User: What surface does this nanobody cover on its target, a squalene/phytoene synthase family protein from Fructilactobacillus sanfranciscensis?

Target: MNREKMMASQLETMETSEAVIKKHSSTFYYAFSKLPRYQALSIFVVYDFLRQLDDAADNNNVEQFQLIKGIWESVKNGKPNTSLGKNLQLIFQVFQIPEKLIDEMILGQEEDLKKGGY

Starting nanobody: QVQLQESGGGLVQAGSSLRLACAATGSSSFEMLMGWYRQAPGKQRGMVAIILPGFPGTYADSVKGRFTISRDNAKNTVYLQMNSLKPEDTATYYCHATLLRLENHRIAFAAYWGQGTQVTVSS

Here is the predicted structure of the unmutated complex.
């Protein structure tokens, strides 16, 4: 109960993530919109985080990619100091999303960034 | 690719209980949203109950207090405990999962439906 209220308060600052998923995946937005608001926001934060990594890699924006990777590393190290990192820490613990899933994505995208520089 | 296999349906009398199960198999993924929908003949498919990992279930008003959704994330399985069944609960029950997949270093959200399991409640 108290954890859900605290989580909802923290996540409402991330409502721009909702706009991102609605624009890019309206079918999945509809499915998630049937949940209580704070639960739906949790999913939108995860989606937006992963999409930011994709966008940085696709645009060869190494600076932005390293910034987002740094946020993820701080989450894994238990010391997040950004709003996104604190939200991700809570969401990954509550959802029990395997950290390995994200690590594998980042590793592969780092390889793609290296190869893009013929 | 993911497959959803439902089980636990059947023919029962009003007031009885049934427990549905839906197991997700077939690929390396993370099931974000799992749940149950139902469709009676001539009607549209409607949400019965849905659940995220780590949260209580969300229910249609018509089943609140009688149905309980739960999940076992280690087995990638979602359950629907159906108590105090009524004839209006008669429908084909479909498992649904929305999952997160990382494919070729990219985000992929995918949704899957089971083939359905029949629940028939006689008065």
């Amino acid at each position: 109960m108290n954890r859900e209220k605290m989580m909802a308060s923290q996540l409402e600052t991330m409502e721009t993530s909702e706009a991102v998923i609605k624009k890019h995946s309206s079918t999945f937005y509809y499915a998630f919109s049937k949940l209580p608001r704070y639960q739906a926001l949790s999913i939108f934060v995860v989606y937006d985080f992963l999409r930011q990594l994709d966008d940085a890699a696709d645009n060869n924006n190494v600076e932005q990619f390293q910034l987002i990777k740094g946020i993820w590393e701080s989450v894994k190290n238990g010391k997040p100091n950004t709003s996104l990192g604190k939200n991700l820490q809570l969401i990954f613990q509550v959802f029990q999303i395997p950290e390995k899933l994200i690590d594998e994505m980042i590793l592969g995208q780092e390889e793609d960034l290296k190869k893009g520089g013929y | 690719q993911v497959q959803l296999q439902e089980s636990g349906g059947g023919l029962v009398q009003a007031g009885s209980s049934l427990r549905l199960a839906c197991a997700a198999t077939g690929s390396s993924s993370f099931e974000m949203l799992m749940g149950w929908y139902r469709q009676a003949p001539g009607k549209q498919r409607g949400m019965v109950a849905i659940i995220l990992p780590g949260f209580p279930g969300t229910y249609a008003d018509s089943v609140k207090g009688r149905f309980t959704i739960s999940r076992d994330n280690a087995k990638n399985t979602v359950y629907l405990q159906m108590n105090s069944l009524k004839p209006e609960d008669t429908a084909t029950y479909y498992c649904h999962a929305t999952l997160l997949r990382l494919e070729n270093h990219r985000i992929a959200f995918a949704a899957y439906w089971g083939q359905g399991t029949q629940v028939t409640v006689s008065s």

Model: It covers a largely helical, hydrophobic surface with polar edges. CDR1 and CDR2 lie around the target's L35 and its F95 to P98 stretch, while CDR3 runs from F28 and F32 toward the acidic D58 and D112. Numbering is sequential along each chain, with no antibody scheme. All structures and binding effects here come from a computer model, not from measurement.

User: Each trial edits the binder and is compared with the baseline, the best design so far. What do L52->A in CDR2 and I107->V in CDR3 do?

Model: Predicted affinity rises, and both edits enter the baseline. L52 touches the target's L35, Q39, I43 and F95, whereas alanine keeps only F95. V107 retains the target's L50 and M105 and adds L101. The binder's F109 also reaches V46, though its L102 and H105 lose contacts. Smaller side chains may let the loops settle more closely, but neither edit can be credited alone.

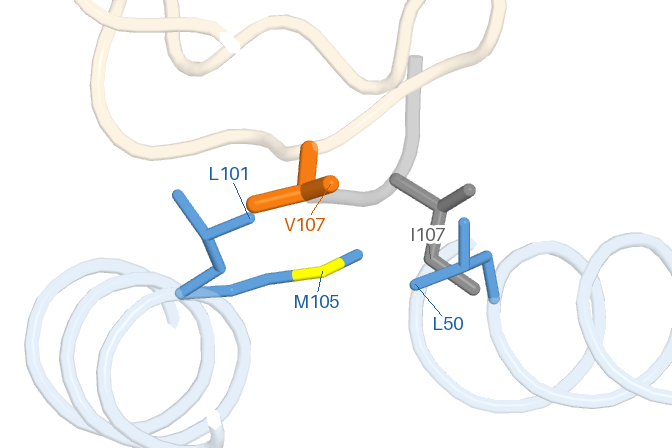
I107->V beside the target's L50, L101 and M105, with the old binder laid onto the new pose; old side chains are gray, new ones orange and target residues blue. Each close-up shows one of several predicted models, with close polar atoms joined by dashes; some don't hold up in repeat predictions, and the text doesn't count them.

User: What about M32->L in CDR1 with P53->N in CDR2?

Model: This pair is predicted to improve binding and is carried forward. Leucine meets the same target residues as methionine: I43, F95 and I97. P53 simply rests against the target's F95, while asparagine hydrogen bonds to that residue's backbone. The new bond is a plausible source of the gain, though leucine may contribute.

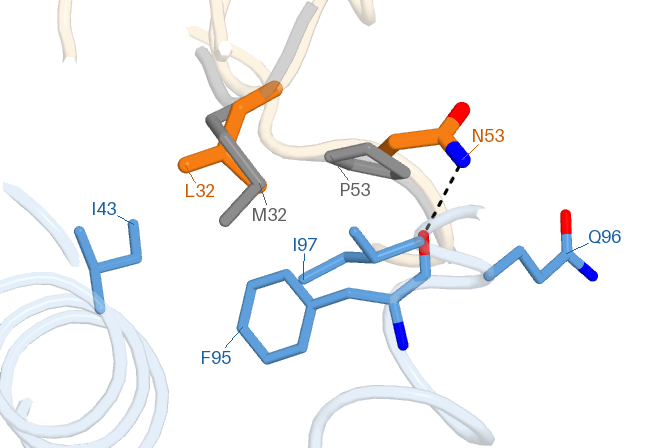
M32->L and P53->N near the target's I43, F95, Q96 and I97.

User: And L32->R together with A110->K in CDR3?

Model: Predicted affinity falls sharply, so the baseline stands. L32 sits among the target's hydrophobic I43, F95 and I97, and A110 only grazes F28. The edited binder cannot be placed reliably, so its contacts are unknown. Burying arginine's charge among those residues would probably be costly, but the lysine's role is unresolved.

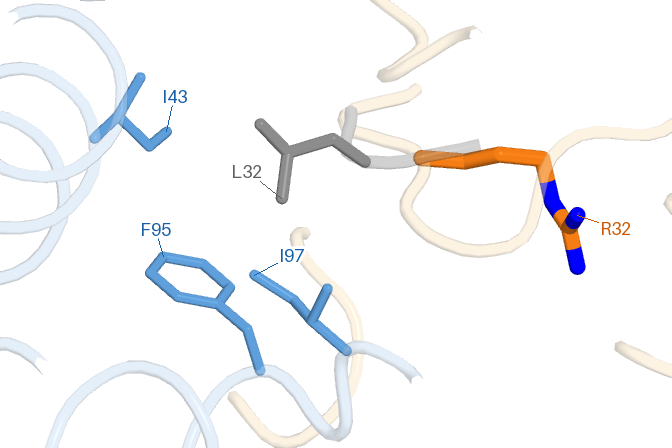
L32->R with the target's I43, F95 and I97.

User: Suppose N53->P restores the proline, alongside F109->L in CDR3?

Model: Predicted affinity is lower, and neither edit is kept. Proline still touches the target's F95 but cannot donate the hydrogen bond. F109 spans the target's F28, F32, I43, V46, Y47 and L50, whereas the smaller leucine reaches only F28, F32 and Y47. Either loss could account for the decline.

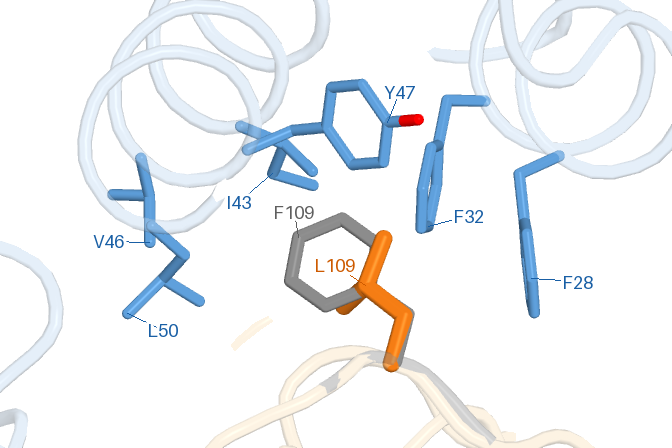
F109->L among the target's F28, F32, I43, V46, Y47 and L50.

User: What does A111->E do by itself?

Model: Predicted affinity is essentially unchanged, so alanine stays. Both side chains at this CDR3 position lie against the target's F28. Glutamate may be tolerated because its charged tip can point toward water.

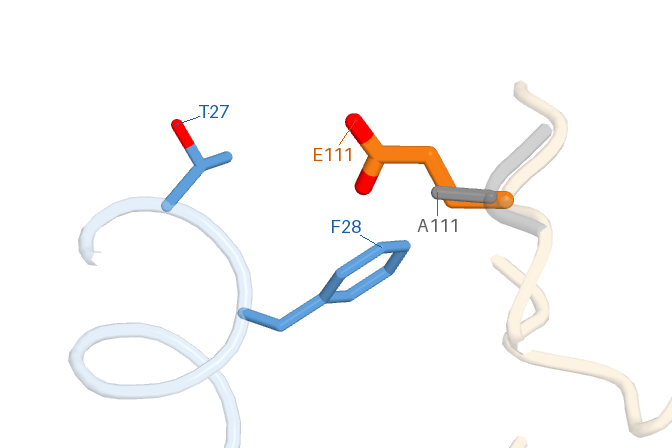
A111->E beside the target's T27 and F28.

User: How does F30->W in CDR1 fare with V107->I?

Model: They are predicted to impair binding severely and are dropped. F30 lies along the target's Q96, I97 and P98, and tryptophan loses Q96. I107 adds the target's I102 to valine's contacts, but the binder's L32 loses I43 and F95, and A52 also loses F95. The extra bulk may push the loops off that patch, although the responsible edit is not isolated.

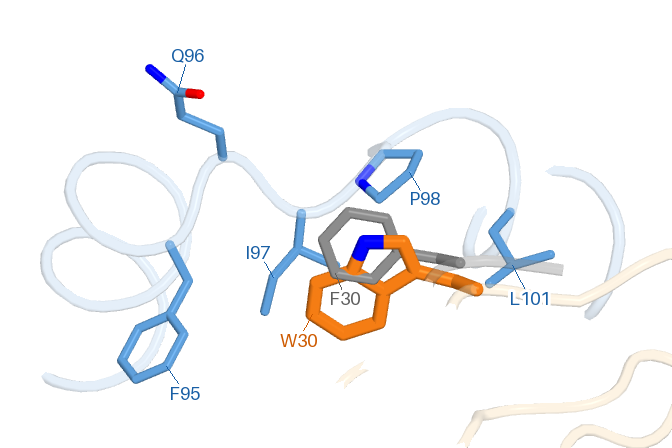
F30->W near the target's F95, Q96, I97, P98 and L101.

User: What happens with T98->I in CDR3?

Model: Predicted affinity is higher, and I98 joins the baseline. Threonine and isoleucine both contact the target's F28 and F32, while the binder's L32 trades F95 for F32. Isoleucine keeps threonine's branched shape but replaces the hydroxyl with hydrocarbon, which likely suits those aromatic rings better. As this edit comes alone, the gain belongs to it.

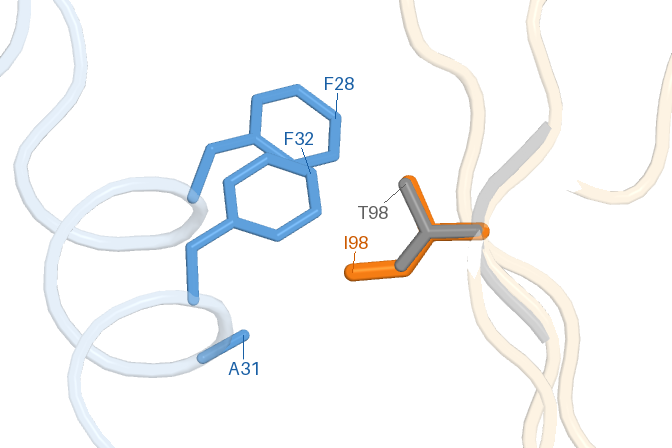
T98->I beside the target's F28, A31 and F32.

User: What about G54->T in CDR2 with F109->L?

Model: Predicted affinity falls a long way, leaving the baseline as it is. G54 skims the target's R3 and V94, and threonine adds only a faint touch on Q96. L109 again misses the target's I43 and V46. Despite new CDR3 contacts elsewhere, the binder's L32 loses I43, A52 loses F95, and N53 loses a hydrogen bond it makes to Q96 in the baseline. Replacing flexible glycine may distort CDR2, compounding the poorer fit at 109.

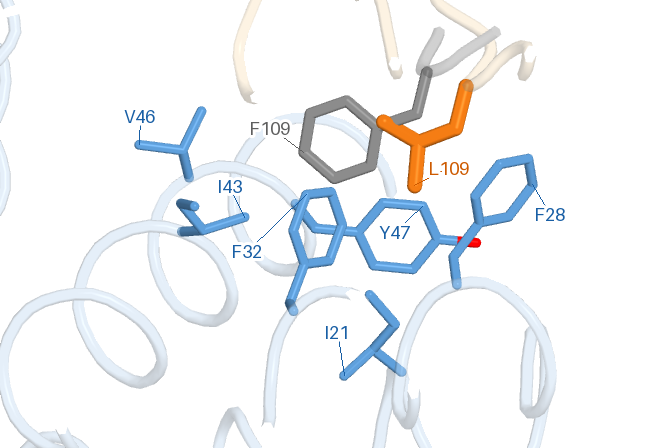
F109->L with the target's I21, F28, F32, I43, V46 and Y47.

User: And F109->L paired with A110->Y?

Model: Predicted affinity falls, and both are discarded. Tyrosine, like alanine, only brushes the target's F28, while leucine once more gives up I43 and V46. That shared loss in every design carrying L109 suggests the site needs phenylalanine's reach, though the edit is never tested alone.

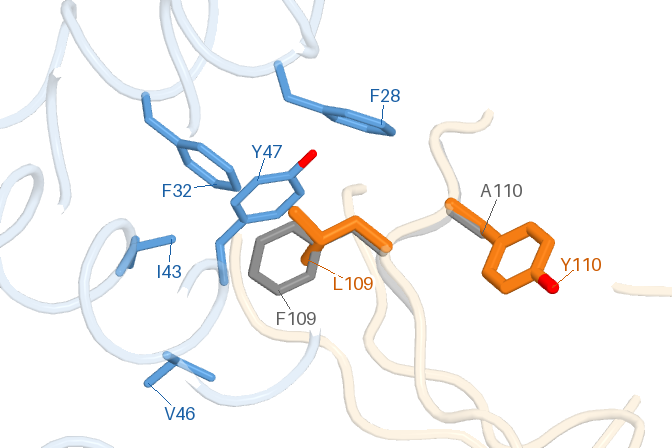
F109->L and A110->Y near the target's F28, F32, I43, V46 and Y47.

User: How does T58->S in CDR2 compare?

Model: Predicted affinity holds steady, and the baseline keeps threonine. T58 rests against the target's P36, which serine, a methyl group smaller, scarcely reaches. That contact seems to contribute little.

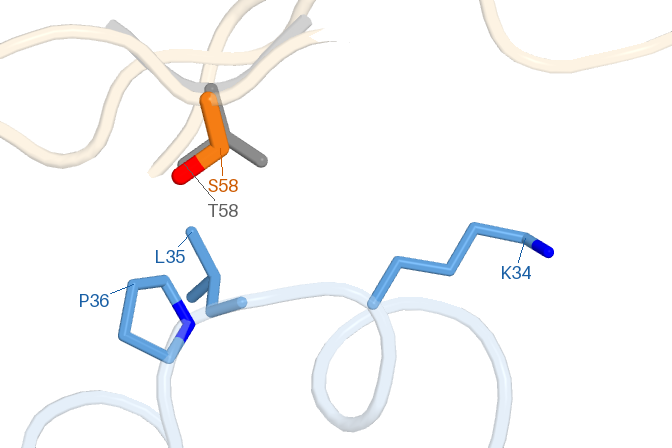
T58->S beside the target's K34, L35 and P36.

User: What does R106->S do in CDR3?

Model: It leaves predicted affinity about level and is not adopted. Arginine forms salt bridges with the target's D54 and D58, whereas serine hydrogen bonds to D54. The binder's H105 also gains a bond to D112. That may compensate, or the salt bridges may be worth little when water competes for the charges.

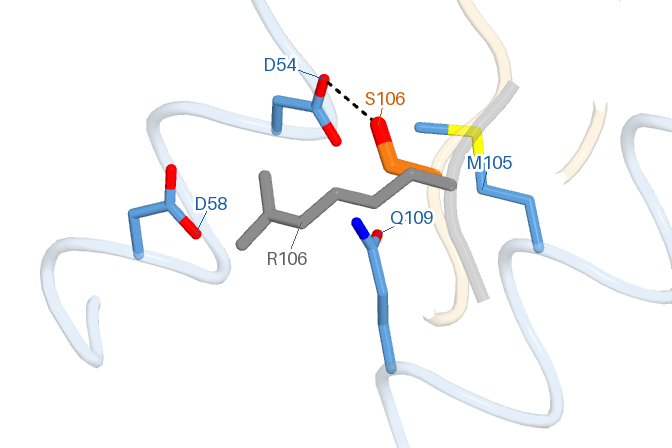
R106->S near the target's D54, D58, M105 and Q109.

User: And F55->Y in CDR2?

Model: There is no clear change in predicted affinity, so F55 remains. Phenylalanine contacts the target's R3, Y38, Q39, V94 and F95. Tyrosine, with its added hydroxyl, loses R3 and Y38 but keeps the rest, suggesting those outer contacts are dispensable.

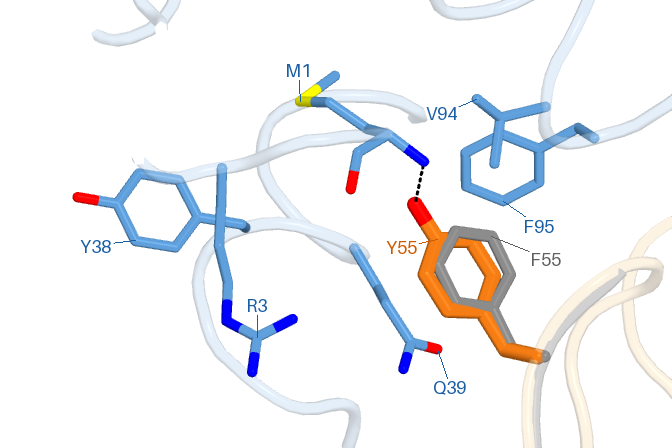
F55->Y among the target's M1, R3, Y38, Q39, V94 and F95.

User: What if F55->M comes with A110->E?

Model: Predicted affinity stays much the same, and the baseline is retained. Methionine keeps the target's Q39, V94 and F95, just as tyrosine does, so an aromatic ring appears optional here. E110 is as marginal to the target's F28 as alanine.

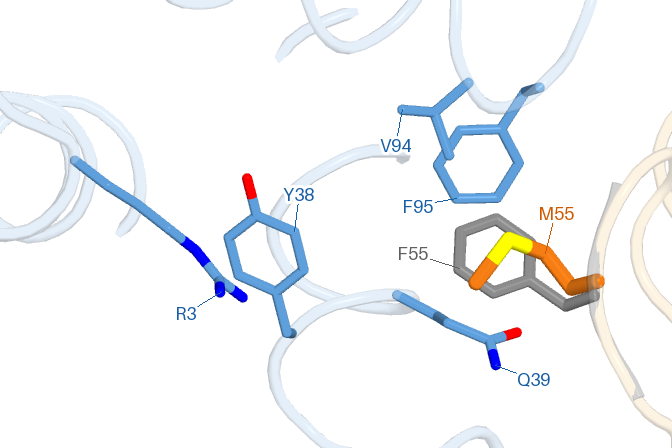
F55->M with the target's R3, Y38, Q39, V94 and F95.

User: What about H105->Y and R106->H in CDR3?

Model: These are predicted to leave binding about as it is, and neither is kept. Tyrosine still lies against the target's G108 but lacks histidine's hydrogen bond to its backbone. H106 exchanges the salt bridges to the target's D54 and D58 for a hydrogen bond to D54. This polar edge appears permissive.

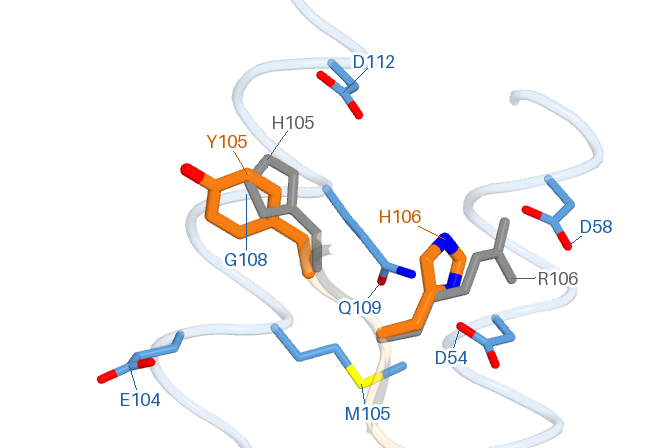
H105->Y and R106->H near the target's D54, D58, E104, M105, G108, Q109 and D112.

User: How do L33->I in CDR1 and A52->G fare?

Model: They are predicted to impair binding, so the baseline is unchanged. Isoleucine keeps leucine's contacts with the target's F32 and L35 and adds I43. Glycine gives up the hold that A52 has on L35 and F95 in the baseline, merely grazing Q39, and the binder's N53 loses its bond to Q96. Removing the methyl may leave a gap or loosen CDR2, but isoleucine could share the blame.

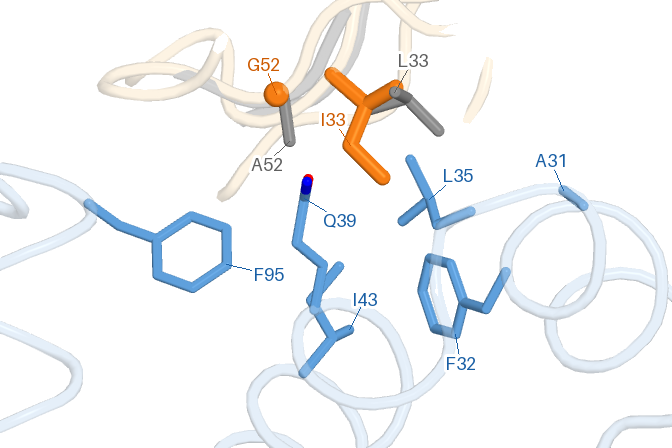
L33->I and A52->G near the target's A31, F32, L35, Q39, I43 and F95.

User: And L33->Q alone?

Model: Predicted affinity hardly moves, and leucine stays. Glutamine contacts the same target residues, F32 and L35, perhaps through the hydrocarbon part of its side chain. The position apparently need not be strictly hydrophobic.

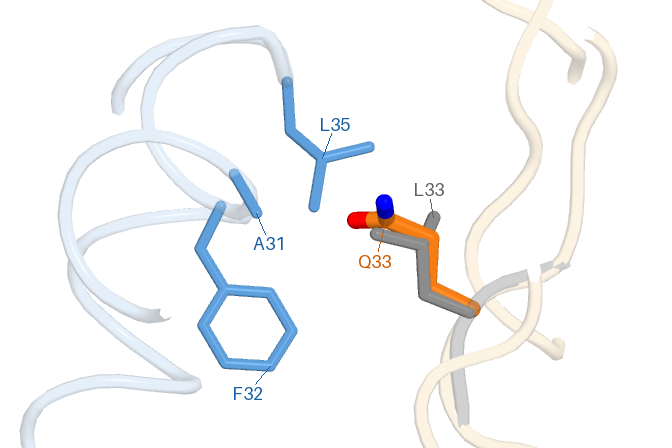
L33->Q beside the target's A31, F32 and L35.

User: Which design is best overall?

Model: It is the baseline carrying M32->L, L52->A, P53->N, T98->I and I107->V. Its predicted affinity is far higher than that of the starting nanobody, and its interface is modelled with confidence.

Final nanobody: QVQLQESGGGLVQAGSSLRLACAATGSSSFELLMGWYRQAPGKQRGMVAIIANGFPGTYADSVKGRFTISRDNAKNTVYLQMNSLKPEDTATYYCHAILLRLENHRVAFAAYWGQGTQVTVSS

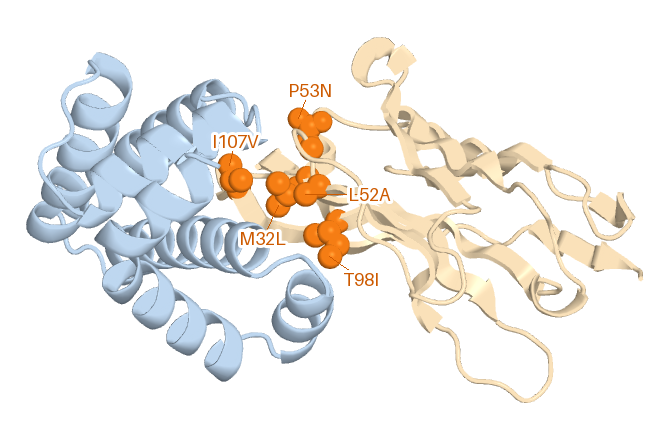
The whole final complex, with the target pale blue, the binder pale orange and side chains that differ from the start as orange spheres.

User: What does this target want from a binder?

Model: The predictions favor well-fitted hydrophobic side chains at the center. The binder's I98, the only gain isolated by a single edit, meets the target's F28 and F32, and F109 reaches from those rings to I43, V46 and Y47. Paired edits support leucine at binder position 32, phenylalanine at 30, valine at 107, and a compact CDR2 with A52 and G54, where N53 hydrogen bonds to the target's F95 backbone and Q96.

Binder positions 33, 55, 58, 105, 106, 110 and 111 each accept at least one substitution with little predicted effect, and the salt bridges from 106 appear optional. The edits to avoid, each seen only in combination, are a positive charge at 32, extra bulk at 30, 54 or 107, glycine at 52, proline at 53, and a smaller side chain at 109.